Shaping a nanobody against RNA polymerase subunit Rpo4

The surface our binder covers is made of two helical stretches, a loop leading into one of them, and the C-terminal tail that follows the other. It belongs to Rpo4, a subunit of the DNA-directed RNA polymerase of Thermosphaera aggregans. The binder is a nanobody of 119 residues. All structures here are models, and every effect on binding is computed from them rather than measured.

Target sequence: MSEIPLLEEKPLTNPEALNELKKVIDRLQAQGAPIPLLLTRTYDYLKRFSKIPYERVGEVKEFLRSKGLREESIIMIVNICPKTVDELRPLLELEDKTLETSVAEEISNFMSQYCVEKTGK

Starting nanobody: QVQLVESGGGLVQAGGSLRLSCAASGSILSKSNLGWYRQAPGKQRELVAAISSKGITSYADSVKGRFTISRDNAKNTVYLQMNSLKPGDTAVYYCNLYYNTDDDYDDYWGQGTQVTVSS

This is the structural model for those sequences.
């Protein structure tokens, strides 16, 4: 179909992939089609490992881009959702330069407001 | 049902100060992350200041040293003290209550309050 442009493949964060998979599952259910086991297992994985709600991913990505991070680092940061500098730094190994500690603290503090928290314990 | 009501906005001369307040009802504020965001015409909404349930603060670079976020859990209120205001601070300011736990997810916004800084 020439109506649909060729899409470039872009890696998705876990919340973005979860959102896309939900659309596929909803469509299959609306058609009365069975949901393949692989799809269900993939959905359960993405749901467990999505640390940031889909609705907030755009804001988080824009902040991280403003700090000059590469897309590969941004994806890892969204998926892992580091809340401390110690958790953040291993995710920055692909960066061309070492971030100053003050910038790393800004990022980890920013991320801490979005990341899922365990209730109670 | 959570309701957030902002107040304290208005017109102020550059260099002046304003204190924004956001009163919450229907929510347990002490476990929530709270924030002030702003949006100027034609721009994306941006974080101005945030304070986590544990008291960790985060500020946009453009407001560091000038703005202070605080929370009063007993009054179910979050504040933004804005000092040394600049024309570039002109925007609609929104209060946000947010928490994301393994059991629950809430993301509530107020209606916004206009802050206008004249030169």
């Amino acid at each position: 179909m020439s109506e649909i442009p060729l899409l470039e493949e872009k890696p998705l964060t876990n919340p973005e992939a979860l959102n896309e998979l939900k659309k596929v599952i909803d469509r299959l259910q609306a058609q009365g089609a069975p949901i393949p086991l692989l799809l269900t297992r993939t959905y359960d994985y993405l749901k467990r490992f999505s640390k940031i709600p889909y609705e907030r991913v755009g804001e988080v990505k824009e902040f991280l881009r403003s700090k000059g991070l590469r897309e590969e680092s941004i994806i890892m940061i969204v998926n892992i959702c580091p809340k401390t500098v110690d958790e953040l730094r291993p995710l920055l190994e692909l960066e061309d330069k070492t971030l100053e500690t003050s910038v790393a603290e800004e990022i980890s503090n920013f991320m801490s407001q979005y990341c899922v928290e365990k209730t109670g314990k | 049902q959570v309701q957030l009501v902002e107040s304290g906005g208005g017109l102020v001369q550059a260099g002046g100060s304003l204190r924004l307040s956001c009163a919450a009802s229907g929510s347990i504020l002490s476990k929530s992350n709270l924030g002030w965001y702003r949006q100027a015409p034609g721009k994306q909404r941006e974080l101005v200041a945030a304070i986590s349930s544990k008291g960790i603060t985060s500020y946009a670079d453009s407001v560091k040293g000038r703005f202070t976020i605080s929370r009063d859990n007993a009054k179910n209120t979050v504040y933004l003290q804005m000092n040394s205001l600049k024309p570039g601070d002109t925007a609609v300011y929104y209060c946000n209550l947010y928490y994301n736990t393994d059991d629950d997810y809430d993301d509530y916004w107020g209606q916004g309050t206009q802050v206008t800084v004249s030169s």

Numbering runs sequentially along each chain and follows no antibody scheme. At the start, the binder's CDR3 loop lies across target P53, R56 and Y114 and follows the tail from V116 to T119. CDR1 and CDR2 sit near target Q113 and N109, while the framework meets target R56, E59, K67, E106, F110 and Y114. Every swap is in the binder, and each mutant is built on the best design so far.

Compared with the starting design, the N33H mutant ranks far lower for predicted binding. In CDR1, N33 rests against target Q113 and hydrogen-bonds to its backbone. With histidine there, no reliable complex emerges, so we can only infer that the ring fits poorly where the small amide sat.

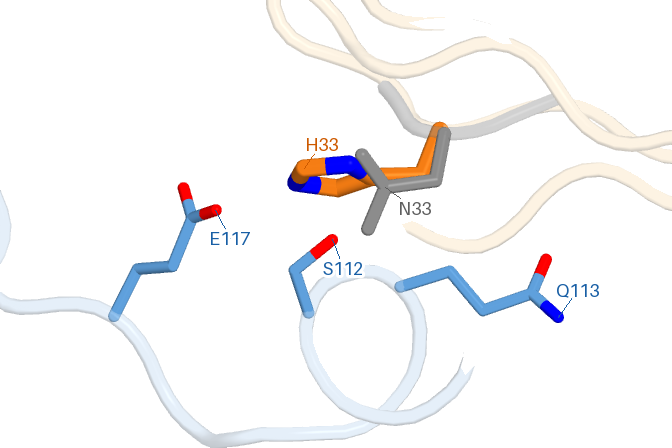
N33H laid onto the earlier design's pose near target S112, Q113 and E117, with the old side chain gray, the new one orange and target residues blue. Each close-up shows one of several predicted models, with close polar atoms joined by dashes; the text follows the consensus of the predictions, so the two can differ.

Next consider A50S/N100Y/D102E, which enhances predicted binding. In CDR2, serine adds a hydrogen bond to target Q113, which alanine only grazed. In CDR3, Y100 extends the packing on target P53 and V116 to I52, and E102 trades hydrogen bonds with target T119 for a salt bridge to K118. Binder Y37 loses its bond to target Y114. We cannot divide the credit among the swaps, and all three are carried forward.

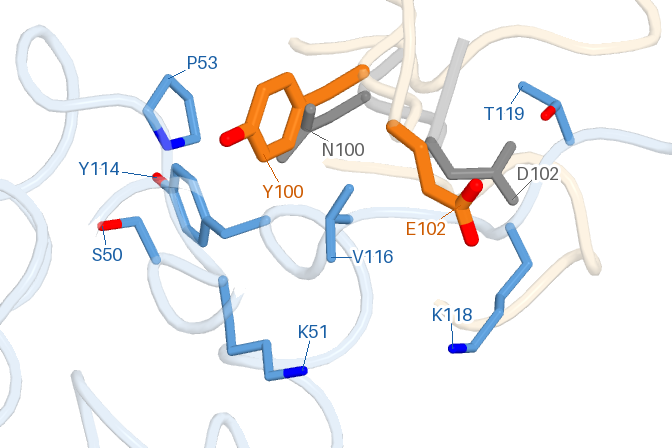
N100Y and D102E with target K51, P53, V116, K118 and T119.

After S52N, modelled binding is far better than that of the best design so far. This CDR2 serine hardly reaches the target. Asparagine is longer, and its amide can both donate and accept hydrogen bonds. It bonds to the side chain and backbone of target S112, while its own backbone bonds to Q113. Binder I56 also gains a backbone bond to target Q113, and Y37 recovers its bond to target Y114. The swap appears to anchor CDR2 at the helix end, and we keep it.

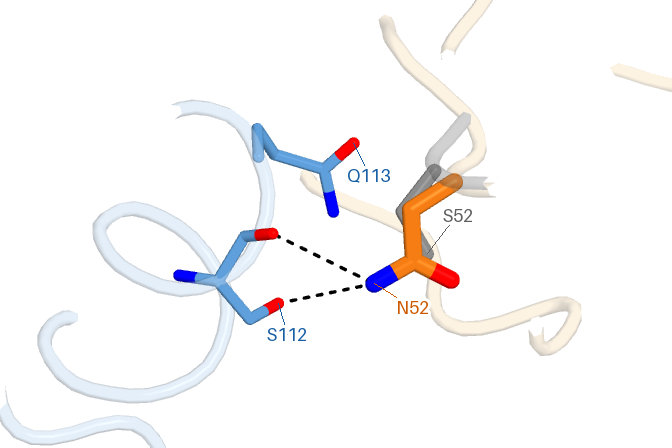
S52N with target S112 and Q113.

For S50M, the predicted outcome is essentially no change in affinity. Methionine gives up serine's hydrogen bond to target Q113 and packs against F110, Q113 and Y114. Added nonpolar contact plausibly offsets the lost bond. Serine stays for now.

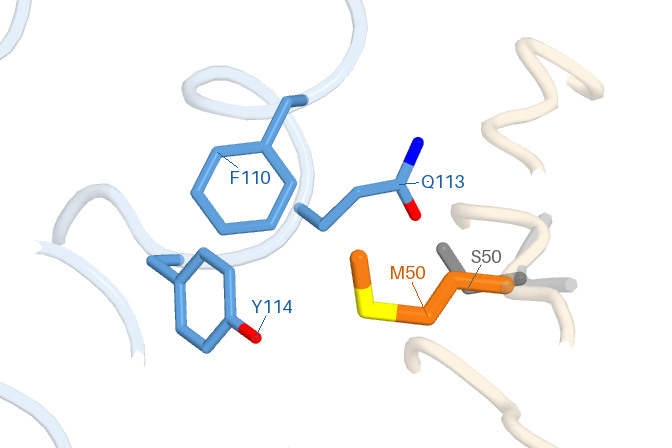
S50M with target F110, Q113 and Y114.

I51N/Y98F/Y100G is predicted to make a far poorer binder than the best design so far. In CDR2, I51 has little target contact. In CDR3, the swaps remove the hydroxyl of Y98, a residue that bonds to the backbone of target Y114, and the ring of Y100, which covers target K51, I52, P53 and V116. The mutant has no dependable pose, and no single swap can be blamed.

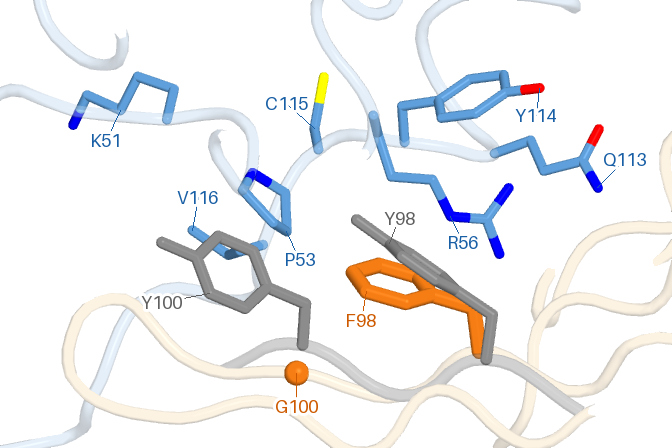
Y98F and Y100G with target K51, P53, R56, Y114 and V116.

Against the best design so far, Y98L ranks lower for predicted binding. Tyrosine lies against target P53, R56 and Y114 and bonds to the Y114 backbone, whereas leucine keeps only P53. Binder Y100 takes over the bond to target Y114, but both Y100 and E102 lose their backbone bonds to target E117. The large polar ring at 98 seems to hold the rest of the loop in place.

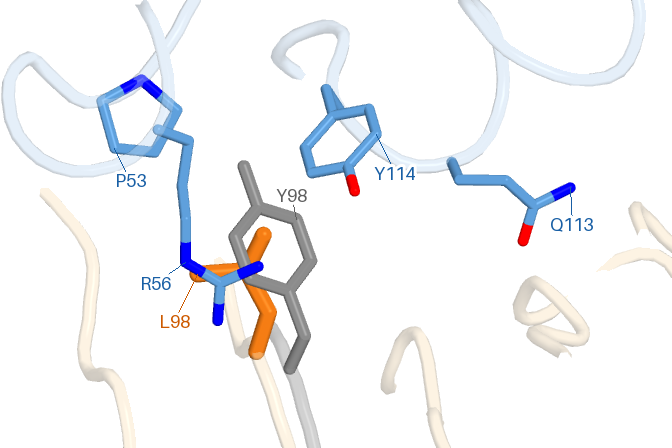
Y98L with target P53, R56, Q113 and Y114.

Now take Y100L, which diminishes predicted binding. Leucine still touches target P53 and V116 but no longer reaches K51 or I52. The backbone bonds from binder positions 100 and 102 to target E117 also disappear. A side chain can evidently influence main-chain pairing, and losing that pairing may be the real cost.

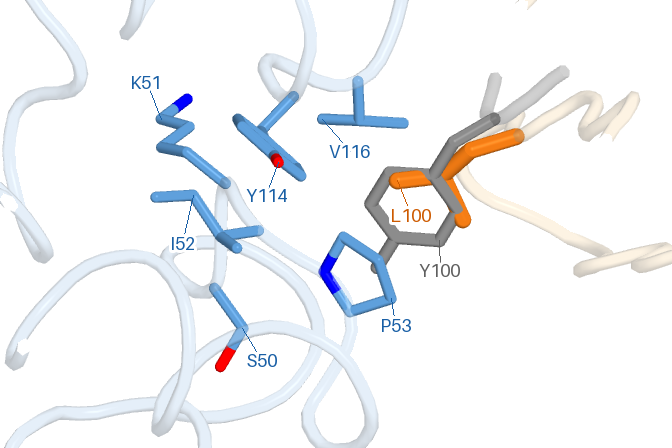
Y100L with target K51, I52, P53 and V116.

With N52D/Y100F/E102D, computed binding is far worse than that of the best design so far. F100 preserves the tyrosine's contacts, and D102 regains hydrogen bonds to target T119. D52, however, loses the bonds to target S112 and Q113, and binder I56 lets go of Q113 too. A carboxylate cannot donate hydrogen bonds as an amide does, so N52D is the leading suspect, though it is not tested alone.

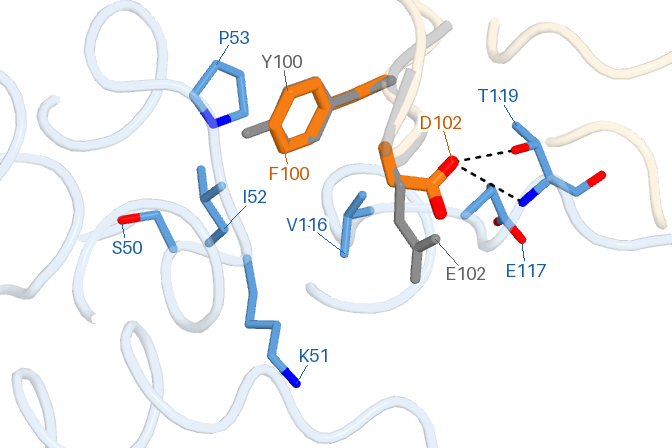
Y100F and E102D with target I52, P53, V116, E117 and T119.

For Y100F/Y105D/D107E, the prediction is a large loss of affinity. Within CDR3, E107 keeps the salt bridge to target R56, and F100 keeps its backbone bond to target E117. D105 replaces a ring resting on target P53 with a negative charge near target E55, and binder Y98 loses its hold on target P53 and Y114. Repulsion and disturbed packing could both contribute.

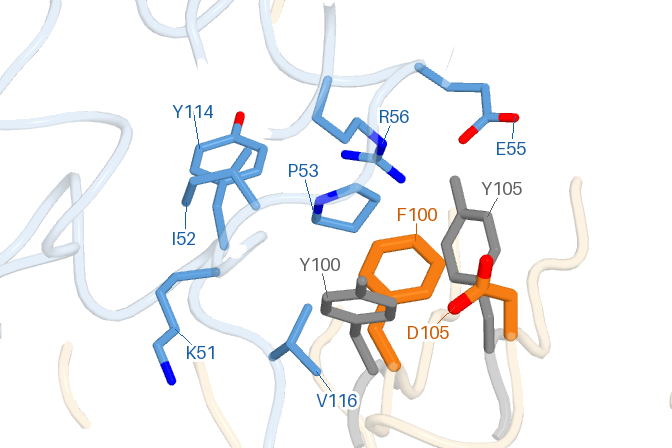
Y100F and Y105D with target I52, P53, E55, R56 and V116.

D107Y is expected to give a far poorer binder than the best design so far. The aspartate forms a salt bridge with target R56, which neutral, bulky tyrosine cannot reproduce. The model finds no convincing placement for this mutant, suggesting that the charge pair helps seat CDR3.

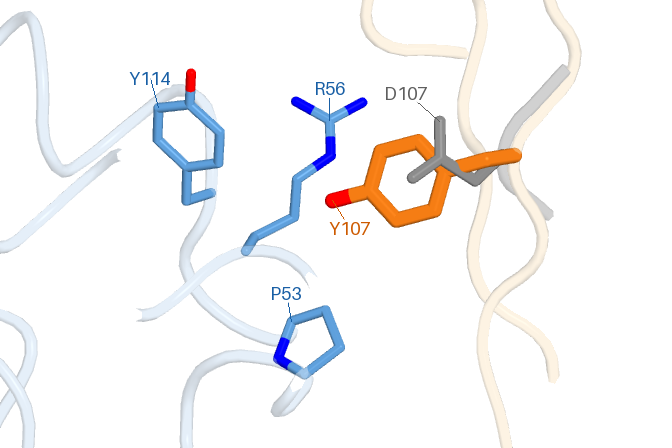
D107Y laid onto the earlier design's pose near target P53, R56 and Y114.

Set beside the best design so far, L29F/S50A/S53R ranks higher for predicted binding. Position 29 in CDR1 makes no consistent target contact with either residue. Returning binder position 50 to alanine removes a hydrogen bond to target Q113 but preserves the packing. In CDR2, R53 forms a salt bridge with target E117, which serine scarcely approached. That bridge is a plausible source of the gain, although the swaps are not separated. All three are carried forward.

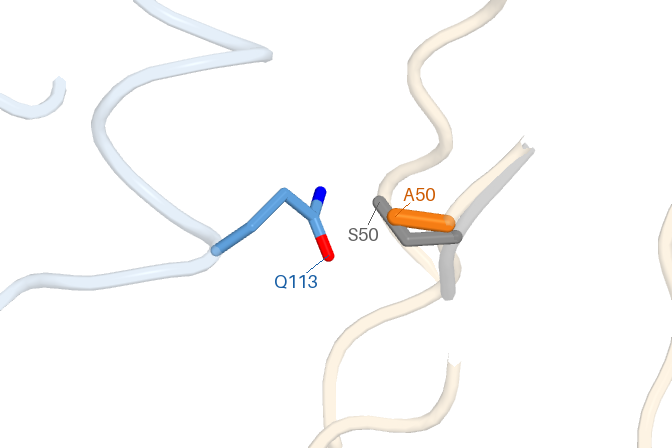
S50A with target Q113.

We turn to N96W, which weakens predicted binding. At the base of CDR3, asparagine hydrogen-bonds to target R56, while tryptophan packs on target Y114 instead. Binder Y37 and Y98 also lose contacts with target R56, and the bridge from binder R53 to target E117 breaks. The bulky ring probably crowds the partners gathered around the target's arginine.

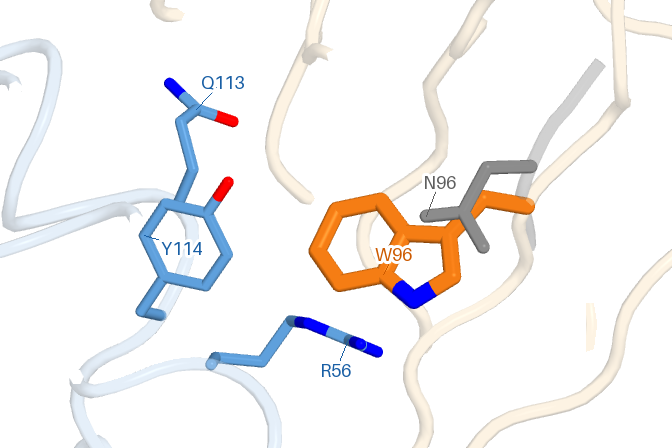
N96W with target R56, Q113 and Y114.

Modelled binding after T101K is worse than that of the best design so far. Threonine in CDR3 sits against target E117. Lysine might seem a natural partner for that acid, yet it forms no salt bridge and only brushes the tail. Binder E102 and D103 lose contacts with target K118 and T119, so the loop's grip on the tail appears to loosen.

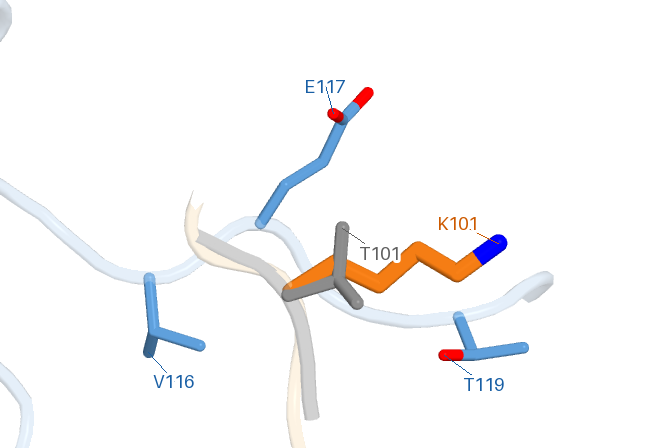
T101K with target V116, E117 and T119.

For T57N/N96W/D107Y, the predicted outcome is a steep drop in affinity, with no trustworthy pose. T57 in CDR2 is marginal to the interface. The other swaps each remove a partner of target R56, and each has been unfavorable alone, so we learn little about T57N.

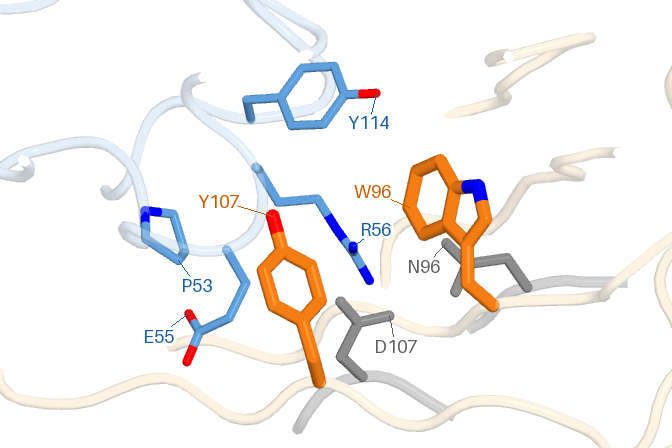
N96W and D107Y with target P53, E55, R56 and Y114.

I56V/Y100K/D103P is likely, by the models, to bind far more weakly than the best design so far. V56 retains isoleucine's contacts with target N109 and Q113. K100 keeps only its packing on target V116, and P103 leaves target T119 for target K47. The backbone pairing with target E117 is gone, which points toward the CDR3 swaps without distinguishing between them.

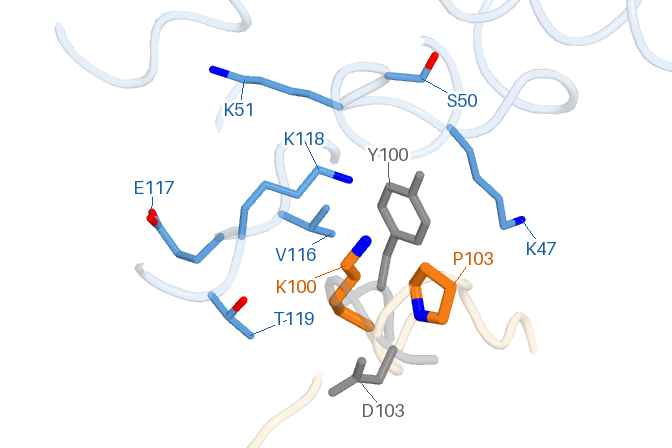
Y100K and D103P with target K47, V116, E117 and T119.

Against the best design so far, Y100N ranks about equally for predicted binding. Asparagine gives up contact with target I52 but hydrogen-bonds to the backbones of target K51 and Y114, still packing on P53 and V116. Unlike leucine, it preserves the backbone bond to target E117. Position 100 therefore seems not to require a ring. Tyrosine is retained.

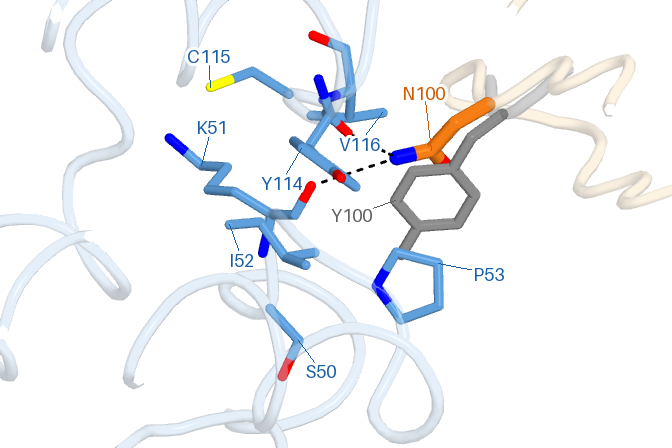
Y100N with target K51, I52, P53, Y114 and V116.

Consider N33Y/Y100E/Y105R, which sharply diminishes predicted binding. It places a ring where N33 bonds to the backbone of target Q113, recalling N33H, and puts charges in place of both tyrosines flanking binder Y98 on target P53. No credible complex results, so the individual effects remain unknown.

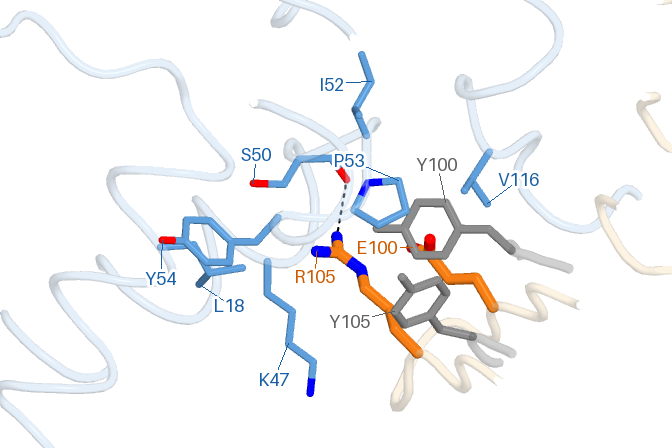
Y100E and Y105R with target I52, P53, Y54 and V116.

The best design overall carries L29F/S52N/S53R/N100Y/D102E, with binder position 50 back at alanine. It has a confidently modelled interface and is predicted to bind far better than the start.

Final nanobody: QVQLVESGGGLVQAGGSLRLSCAASGSIFSKSNLGWYRQAPGKQRELVAAINRKGITSYADSVKGRFTISRDNAKNTVYLQMNSLKPGDTAVYYCNLYYYTEDDYDDYWGQGTQVTVSS

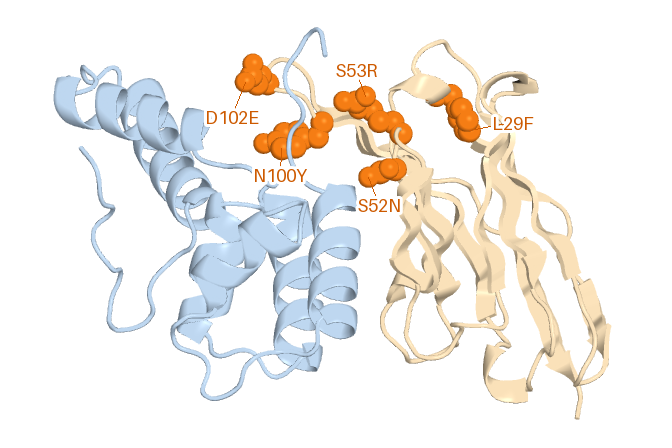
The whole final complex, with the target pale blue, the binder pale orange and side chains that differ from the start as orange spheres.

What does this target want? At the helix end bearing target S112 and Q113, the predictions favor small amides, with asparagine at binder positions 33 and 52. S52N is the clearest individual gain. Around target R56 they favor an acid at binder 107, asparagine at 96 and framework Y37, with binder Y98 spanning target P53, R56 and Y114.

Along the target's tail, they favor preserving backbone bonds from binder 100 and 102 to E117. Tyrosine or asparagine serves at 100, and threonine is preferred to lysine at 101. Arginine at binder 53 and tyrosine at 105 have support only from combined swaps, while binder 50 appears tolerant. The predictions argue against rings at binder 33, 96 and 107 and leucine at 98 or 100, and, less certainly, against acids at 52 or 105.